Homeodomain-Like Domain: What Makes a Better Antibody Against It?

Target, a homeodomain-like domain: MSNPKHDWYGHAVKQVKKYPDKLIAENTAQSALWMYAINKAIKQTEGMDNGEDRMKAVQLVYFEDRYTIAGAADKLGYAEMTIRRWLSAFANLAGEYAGY
Starting antibody, each chain numbered straight along from its first residue: VH: QVQLQQSDAELVKPGASVKISCKASGYTLITDTIHWAKQKPEQGLEWIGYIILRGGQAKYNEKFKGKATLTADKSSSTAYMQLNSLTSEDSAVYFCKRNAGAHWGQGTTLTVSS VL: DIQMTQSPASLSVSVGETVTITCRASENINNDLAWYQQKQGKSPQLLVYAASNLKDGVPSRFSGSGSGTQYSLKINSLQSEDFGSYYCQHDYFFLWTFGGGTRLEIK
Structures and outcomes alike are computed: each mutant's effect is read from a predicted structure, scored where the two proteins meet, and nothing here is measured.

1. The starting antibody is the first template. What happens with I to T at heavy-chain position 30 in CDR-H1, plus N to V at position 30 and D to Y at position 32 in light-chain CDR-L1? Result: this mutant is a far poorer predicted binder, so the template stays. In the template, heavy-chain I30 packs on the target's Q59 and gives it a backbone hydrogen bond, light-chain N30 has a backbone hydrogen bond to K40, and light-chain D32 hydrogen-bonds to Y36 and forms a salt bridge with K40. The mutant's placement is too uncertain to read new contacts. Losing the negative charge beside K40 probably hurts, though the three swaps cannot be separated.

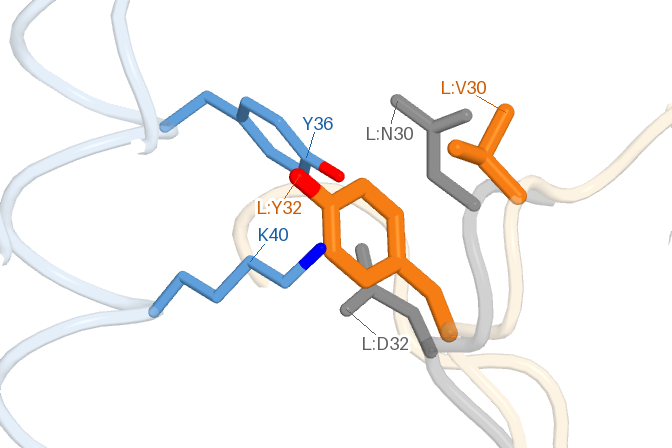
Light-chain swaps D32Y and N30V near target residues Y36 and K40, with the mutant laid onto the earlier pose; old side chains are gray, new ones orange and target residues blue. Here and below, any dashes link polar atoms that lie close in one sampled model; a bond that most other predictions lack is treated as absent in the text.

2. Can larger or simpler nonpolar side chains serve? Take T to L at heavy-chain position 31 (CDR-H1), N to L at heavy-chain position 99 (CDR-H3) and F to I at light-chain position 93 (CDR-L3). Result: the mutant is a poorer predicted binder, and the template is kept. There, T31 packs on the target's Y19, P20 and F63, N99 hydrogen-bonds to N39, and F93 packs on Y36. The new model gives no dependable view of the replacements. Leucine cannot make a side-chain hydrogen bond to N39, which may be part of the cost.

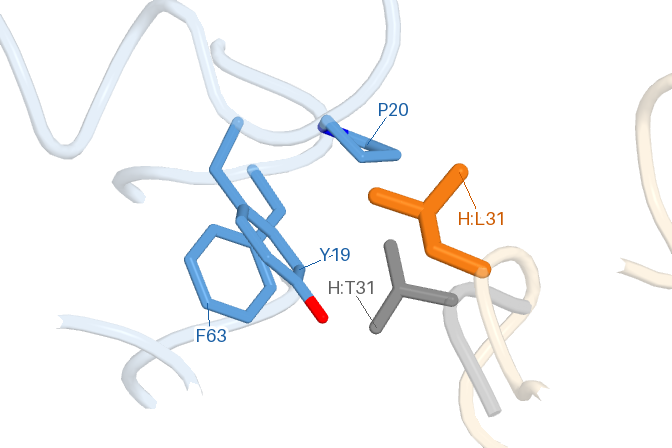
Heavy-chain swap T31L near target residues Y19, P20 and F63.

3. What if heavy-chain position 99 goes from N to Y, while light-chain position 50, in CDR-L2, goes from A to I? Result: a better predicted binder, and both swaps enter the template. Y99 gives up the hydrogen bond to the target's N39 but packs on N39 and K43. I50 packs on K40, K43 and Q44, where A50 had no steady contact. Light-chain D32 moves its salt bridge from K40 to K43. The added packing surface is a likely reason, but the pair's shares are unknown.

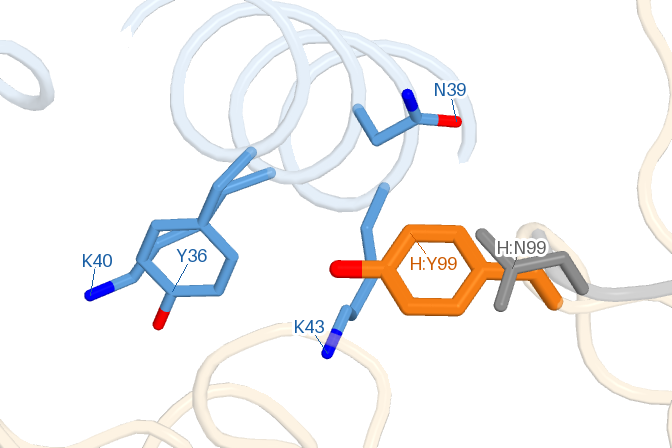
Heavy-chain swap N99Y near target residues Y36, N39, K40 and K43.

4. Does the template need both isoleucines? Try I to T at heavy-chain position 30 together with I back to A at light-chain position 50. Result: the mutant is about as good a predicted binder as the template, which stays unchanged. T30 loses the backbone hydrogen bond to the target's Q59, and A50 loses the packing on K40, K43 and Q44. Heavy-chain R54 also stops packing on P20, and light-chain N30 loses its backbone bond to K40. Light-chain D32 returns its salt bridge from K43 to K40. So many losses with so little change are not explained by the contacts.

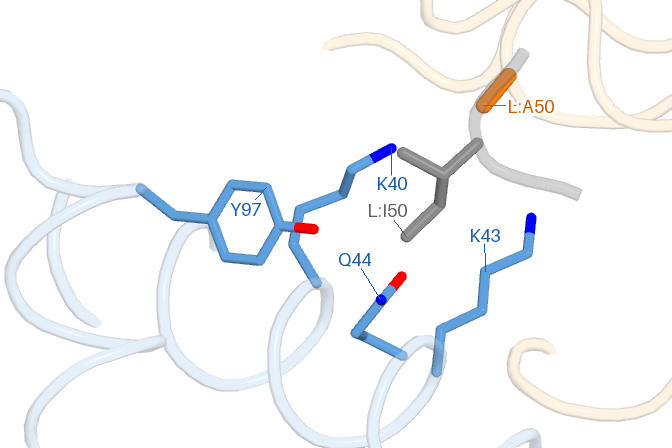
Light-chain swap I50A near target residues K40, K43, Q44 and Y97.

5. How much does one hydroxyl matter in CDR-H1? This mutant has Y to F at heavy-chain position 27 and T to H at position 28. Result: no real change in predicted binding, so neither swap is carried forward. F27 still packs on the target's E52, M55 and K56, but no longer on E46. H28 gains a backbone hydrogen bond to Q59, where T28 had no steady contact. Because F27 remains aromatic, most of its packing plausibly survives.

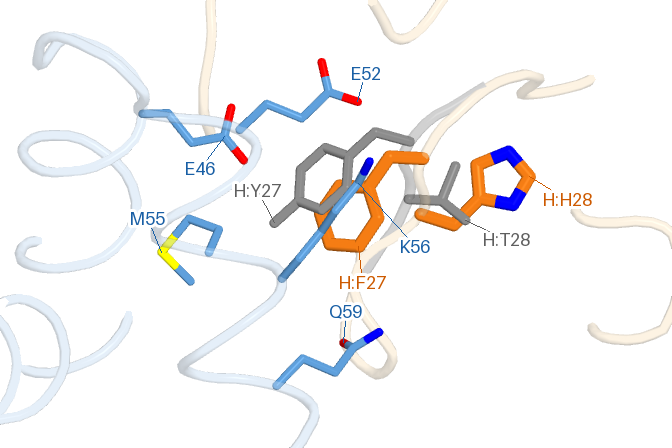
Heavy-chain swaps Y27F and T28H near target residues E46, E52, M55, K56 and Q59.

6. Three heavy-chain swaps come together here: Y to W at position 27 and T to V at position 31 in CDR-H1, and Y to D at position 99 in CDR-H3. Where does that lead? Result: to a better predicted binder, which becomes the template. W27 packs on the target's E52, M55 and K56, losing only E46. V31 keeps Y19 and P20 and adds F63. D99 trades packing on N39 and K43 for a hydrogen bond to N39 and a salt bridge with K43. An acid facing a lysine is a sensible match, but no single swap can claim the gain.

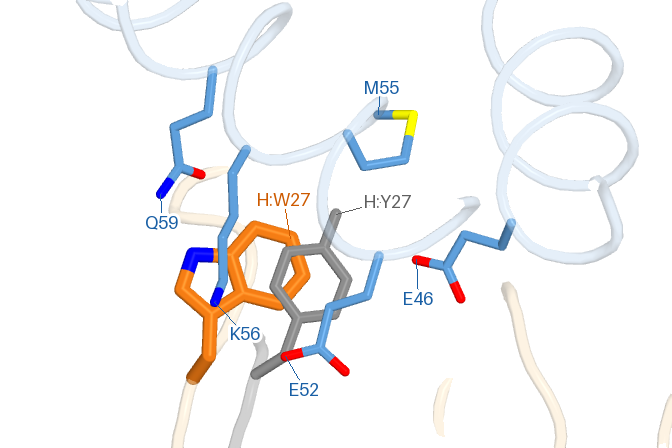
Heavy-chain swap Y27W near target residues E46, E52, M55, K56 and Q59.

7. If an acid is present at heavy-chain position 99, will a longer one do? Test D to E there, with D to Y at light-chain position 32. Result: this is a far poorer predicted binder, and the template holds. The template's D99 bonds to the target's N39 and K43, while D32 bonds to Y36 and K40; the mutant's pose is too unsure to show what replaces these. Tyrosine removes the charge that pairs with K40, a likely penalty, while the separate effect of D99E stays unknown.

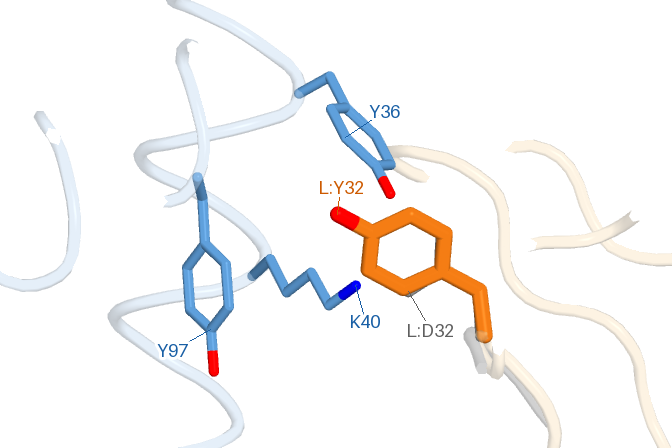
Light-chain swap D32Y near target residues Y36, K40 and Y97, with the mutant laid onto the earlier pose.

8. Now consider I to T at heavy-chain position 30 and Q to I at position 57, in CDR-H2. Can each site tolerate the other's kind of side chain? Result: together they make a poorer predicted binder, and the template remains. T30 keeps its backbone hydrogen bond and packing at the target's Q59 but loses F63. I57 loses the hydrogen bond to D21 and nearly all contact with I24. Nearby I52 also stops packing on P20. Isoleucine's side chain cannot hydrogen-bond to D21, a plausible part of the loss.

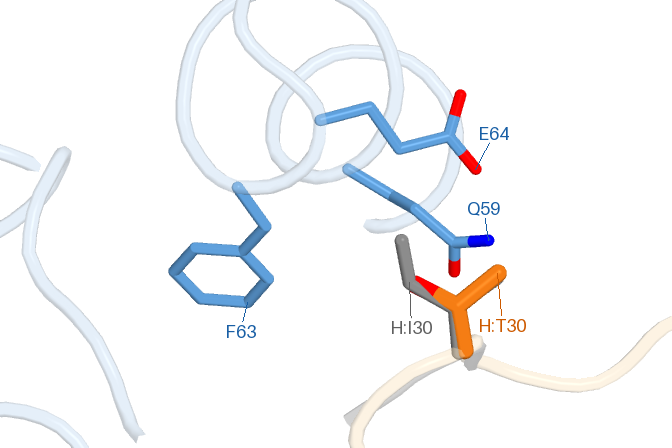
Heavy-chain swap I30T near target residues Q59, F63 and E64.

9. What follows from W back to Y at heavy-chain position 27, Q to N at heavy-chain position 57, and F to E at light-chain position 93? Result: a far poorer predicted binder, leaving the template as it was. Y27 keeps its packing and even gains a hydrogen bond to the target's E46. N57, however, loses both D21 and I24, and E93 loses its packing on L33 and Y36. Packing by heavy-chain L29, V31 and I52 also thins. A charged side chain probably suits the L33 and Y36 surface badly.

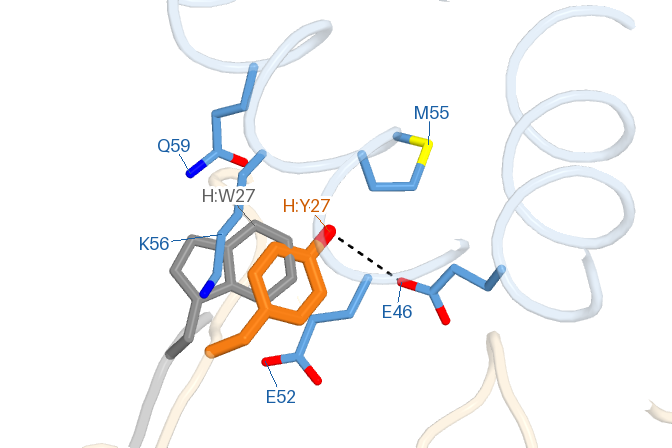
Heavy-chain swap W27Y near target residues E46, E52, M55, K56 and Q59.

10. Would more nonpolar bulk help the heavy chain? The swaps are I to L at position 30 and R to F at position 54, in CDR-H2. Result: the mutant is a poorer predicted binder, so the template stands. L30 keeps the backbone hydrogen bond to the target's Q59 but packs on E64 instead of F63. F54 loses R54's salt bridge with D21 and its hydrogen bond to the backbone of F63, and packs on D21. A nonpolar ring against an acid is likely a poor match.

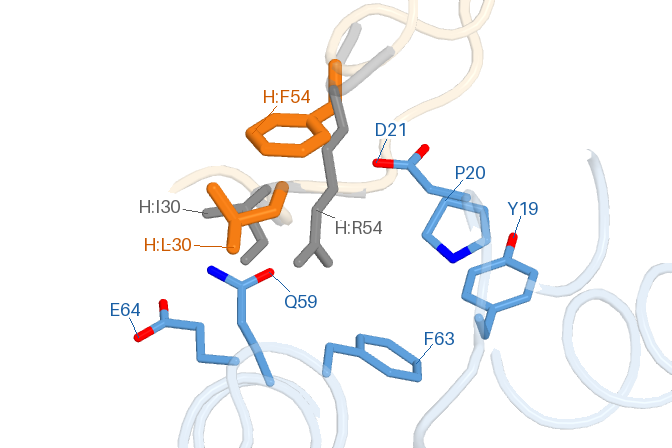
Heavy-chain swaps I30L and R54F near target residues Y19, P20, D21, Q59, F63 and E64.

11. And if heavy-chain position 54 goes from R to I instead, alongside T to I at position 33 in CDR-H1? Result: the mutant is a better predicted binder, and both swaps join the template. I54 also gives up the salt bridge with the target's D21 and the bond to F63's backbone, but it packs on P20. I33 makes only slight contact with Y19 and N39. Elsewhere L29 gains I42 and light-chain F94 gains Y36, while I52 loses its packing on P20. Nonpolar I54 against P20 is a reasonable match, though the credit is shared.

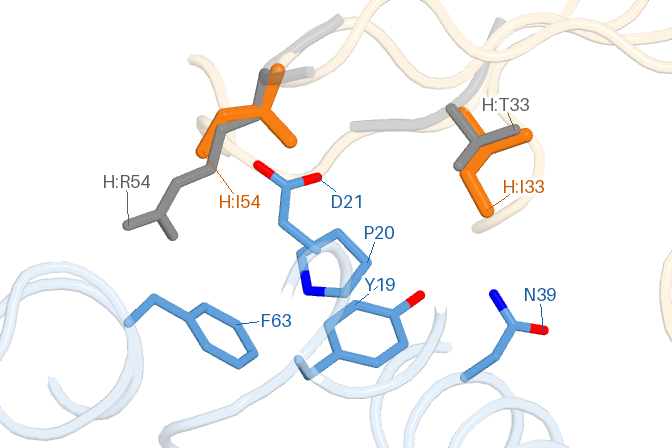
Heavy-chain swaps R54I and T33I near target residues Y19, P20, D21, N39 and F63.

12. How much change can the CDR loops absorb at once? Here are T to Q at heavy-chain position 28, V to F at heavy-chain position 31, and D to N at light-chain position 32. Result: a far poorer predicted binder; the template is retained. It has T28's backbone hydrogen bond to the target's Q59, V31 packed on Y19, P20 and F63, and D32 bonded to Y36 and K40. None of the three can be placed reliably in the mutant. Asparagine is close to aspartate in size but uncharged, so losing the attraction to K40 may contribute.

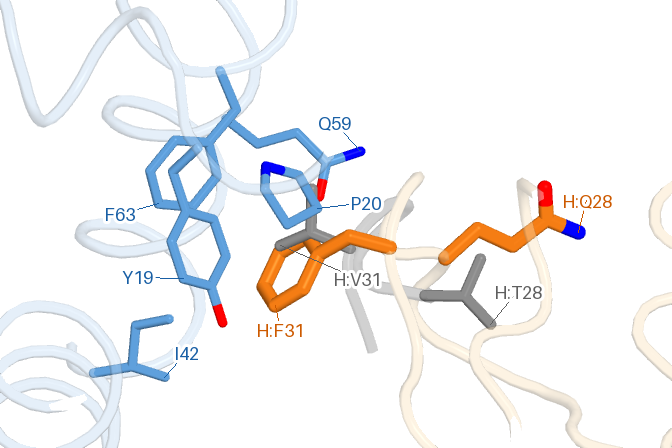
Heavy-chain swaps V31F and T28Q near target residues Y19, P20, I42, Q59 and F63.

13. What do I to W at heavy-chain position 52 in CDR-H2, Y to M at light-chain framework position 49, and F to D at light-chain position 94 in CDR-L3 do together? Result: they give a far poorer predicted binder, and the template is unchanged. W52 gains packing on the target's Y19, P20 and M35, but I54 loses P20. M49 still packs on G47 without the hydrogen bond to its backbone. D94 swaps packing on M35, Y36 and N39 for a hydrogen bond to N39. Placing a charge where an aromatic ring met M35 and Y36 is a likely cost.

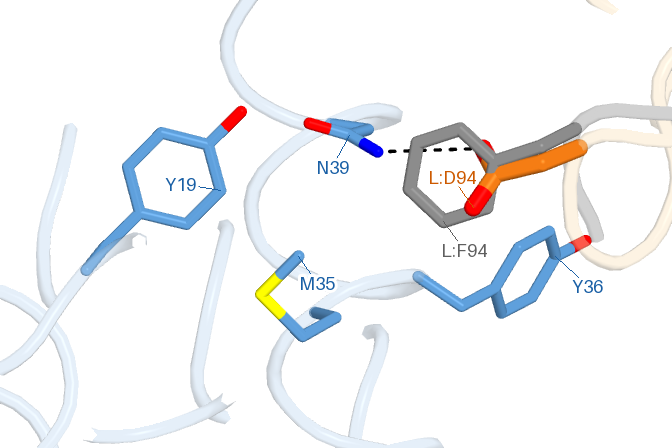
Light-chain swap F94D near target residues Y19, M35, Y36 and N39.

14. Can one positive charge replace another? Try R to K at heavy-chain position 98 and G to R at position 101, both in CDR-H3, with F to L at light-chain position 94. Result: the mutant is a poorer predicted binder, and the template stays in place. K98 loses the salt bridge with the target's E46, while R101 packs on E46 and hydrogen-bonds to its backbone. L94 keeps N39 but loses M35 and Y36. Leucine lacks phenylalanine's aromatic ring, which may explain some of that lost packing.

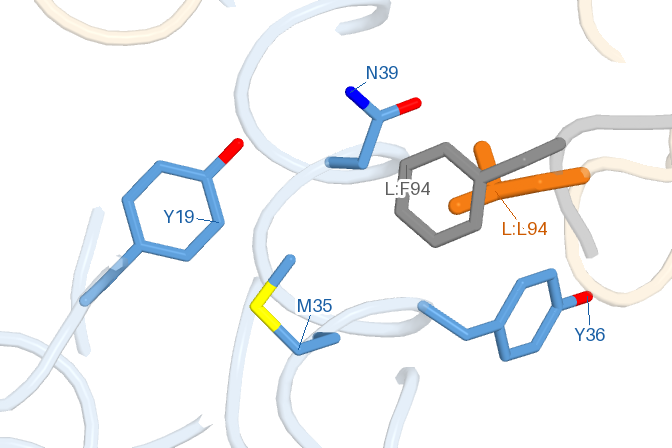
Light-chain swap F94L near target residues Y19, M35, Y36 and N39.

15. Suppose I becomes H at heavy-chain position 30 and Y becomes T at light-chain position 49. What then? Result: the predicted binder is far poorer, and the template is kept. H30 loses the backbone hydrogen bond to the target's Q59 and the packing on Q59 and F63. T49 loses G47 and only grazes K43. Gains by I52, A100 and G101 do not offset this. Threonine is much smaller than tyrosine, a likely reason for the lost contact at G47.

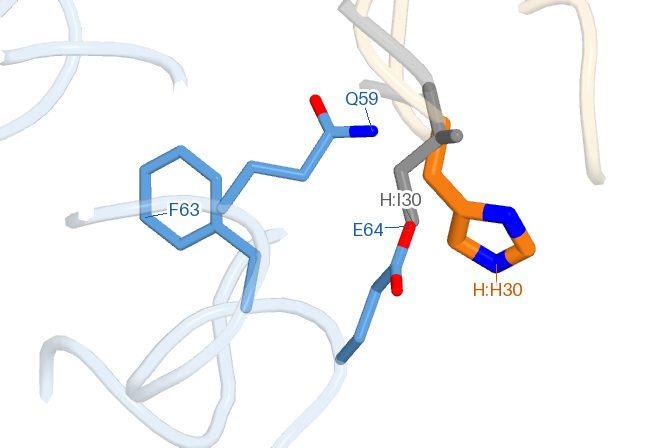
Heavy-chain swap I30H near target residues Q59, F63 and E64.

16. Is a subtler pair safer: I to L at heavy-chain position 52 and N to I at light-chain position 30? Result: no, this is a far poorer predicted binder, and the template goes on as before. I30 in the light chain keeps its backbone hydrogen bond to the target's K40 but loses N30's hydrogen bond to Y36, as expected of a nonpolar side chain. L52 packs on I24, yet I54 loses P20 and Q57 loses its bond to D21.

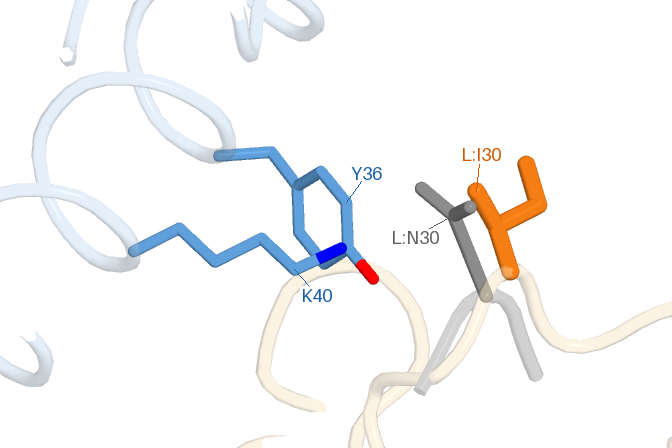
Light-chain swap N30I near target residues Y36 and K40.

17. What if light-chain position 30 stays polar, with N to S, while Y becomes R at position 92 in CDR-L3? Result: still a poorer predicted binder, so the template is not replaced. S30 keeps the backbone bond to the target's K40 but not the bond to Y36. R92 exchanges packing on Y36 for a hydrogen bond to it, and sits near K40. Two positive charges close together probably repel. Heavy-chain Q57 again loses D21.

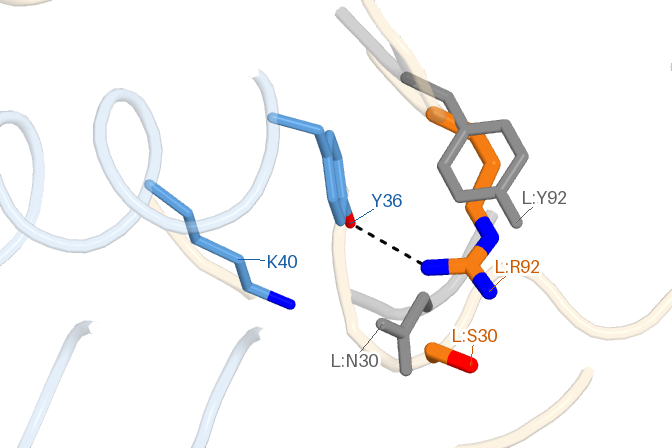
Light-chain swaps N30S and Y92R near target residues Y36 and K40.

18. Does a large ring fit at heavy-chain position 100 in CDR-H3? The mutant has A to F there and D to E at light-chain position 91. Result: it is a far poorer predicted binder, and the template survives. F100 packs on the target's N39, I42 and K43 but loses E46, and E91 keeps the salt bridge with K43. Heavy-chain Q57 loses D21, and light-chain N30 loses Y36. The bulky ring may disturb its surroundings, though the pair cannot be untangled.

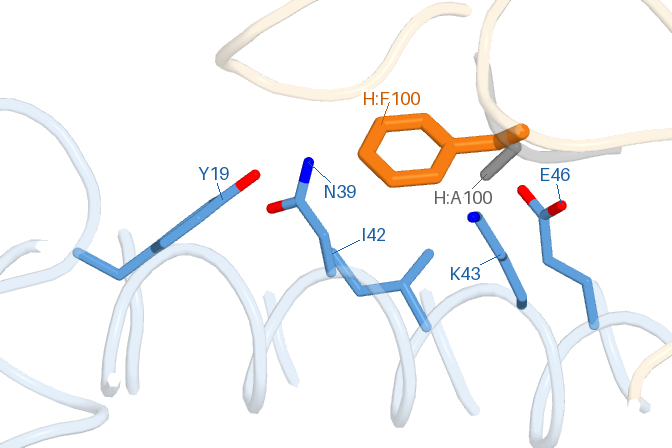
Heavy-chain swap A100F near target residues Y19, N39, I42, K43 and E46.

The overall best is therefore the template set by mutant 11. It carries heavy-chain Y27W, T31V, T33I, R54I and N99D with light-chain A50I, and is a far better predicted binder than the starting antibody.

Best design: VH: QVQLQQSDAELVKPGASVKISCKASGWTLIVDIIHWAKQKPEQGLEWIGYIILIGGQAKYNEKFKGKATLTADKSSSTAYMQLNSLTSEDSAVYFCKRDAGAHWGQGTTLTVSS VL: DIQMTQSPASLSVSVGETVTITCRASENINNDLAWYQQKQGKSPQLLVYIASNLKDGVPSRFSGSGSGTQYSLKINSLQSEDFGSYYCQHDYFFLWTFGGGTRLEIK

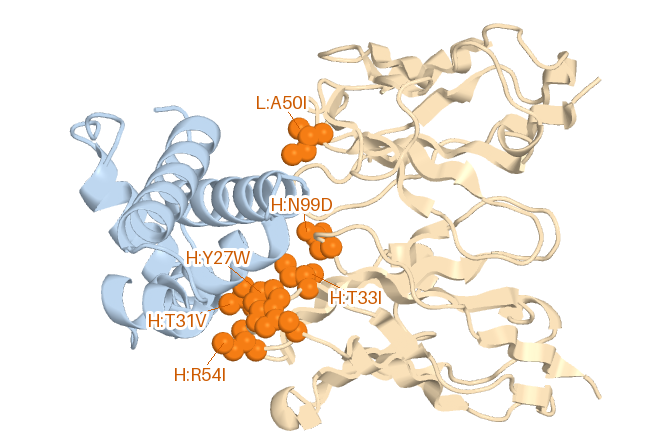
The whole final complex, with the target pale blue, the binder pale orange, and side chains that differ from the start shown as orange spheres.

What does this target want from a binder? The predictions favor acids facing its lysines: light-chain D32 at K40, and heavy-chain D99 and light-chain D91 at K43. Every mutant that changes D32 fares far worse, though always with other swaps. Heavy-chain R98 supplies the opposite charge for E46.

Around these charges, the predictions favor fitted nonpolar packing. Heavy-chain position 27 wants an aromatic ring against E52, M55 and K56. Position 31 favors compact valine at Y19, P20 and F63 over leucine or phenylalanine, and position 54 favors isoleucine at P20 over phenylalanine. Isoleucine at position 30 is never beaten, though threonine once comes out level. In the light chain, F93 and F94 suit L33, M35 and Y36, while I50 packs well but has an uncertain value.

Polar partners matter too: heavy-chain Q57 at D21, and light-chain N30 at Y36 and Y49 at G47. The predictions advise against putting acids in place of F93 or F94, adding positive charge near K40, or forcing bulk into heavy-chain positions 52 and 100. Most of these swaps are tested in company, so each lesson is a lead to test alone, not a settled rule.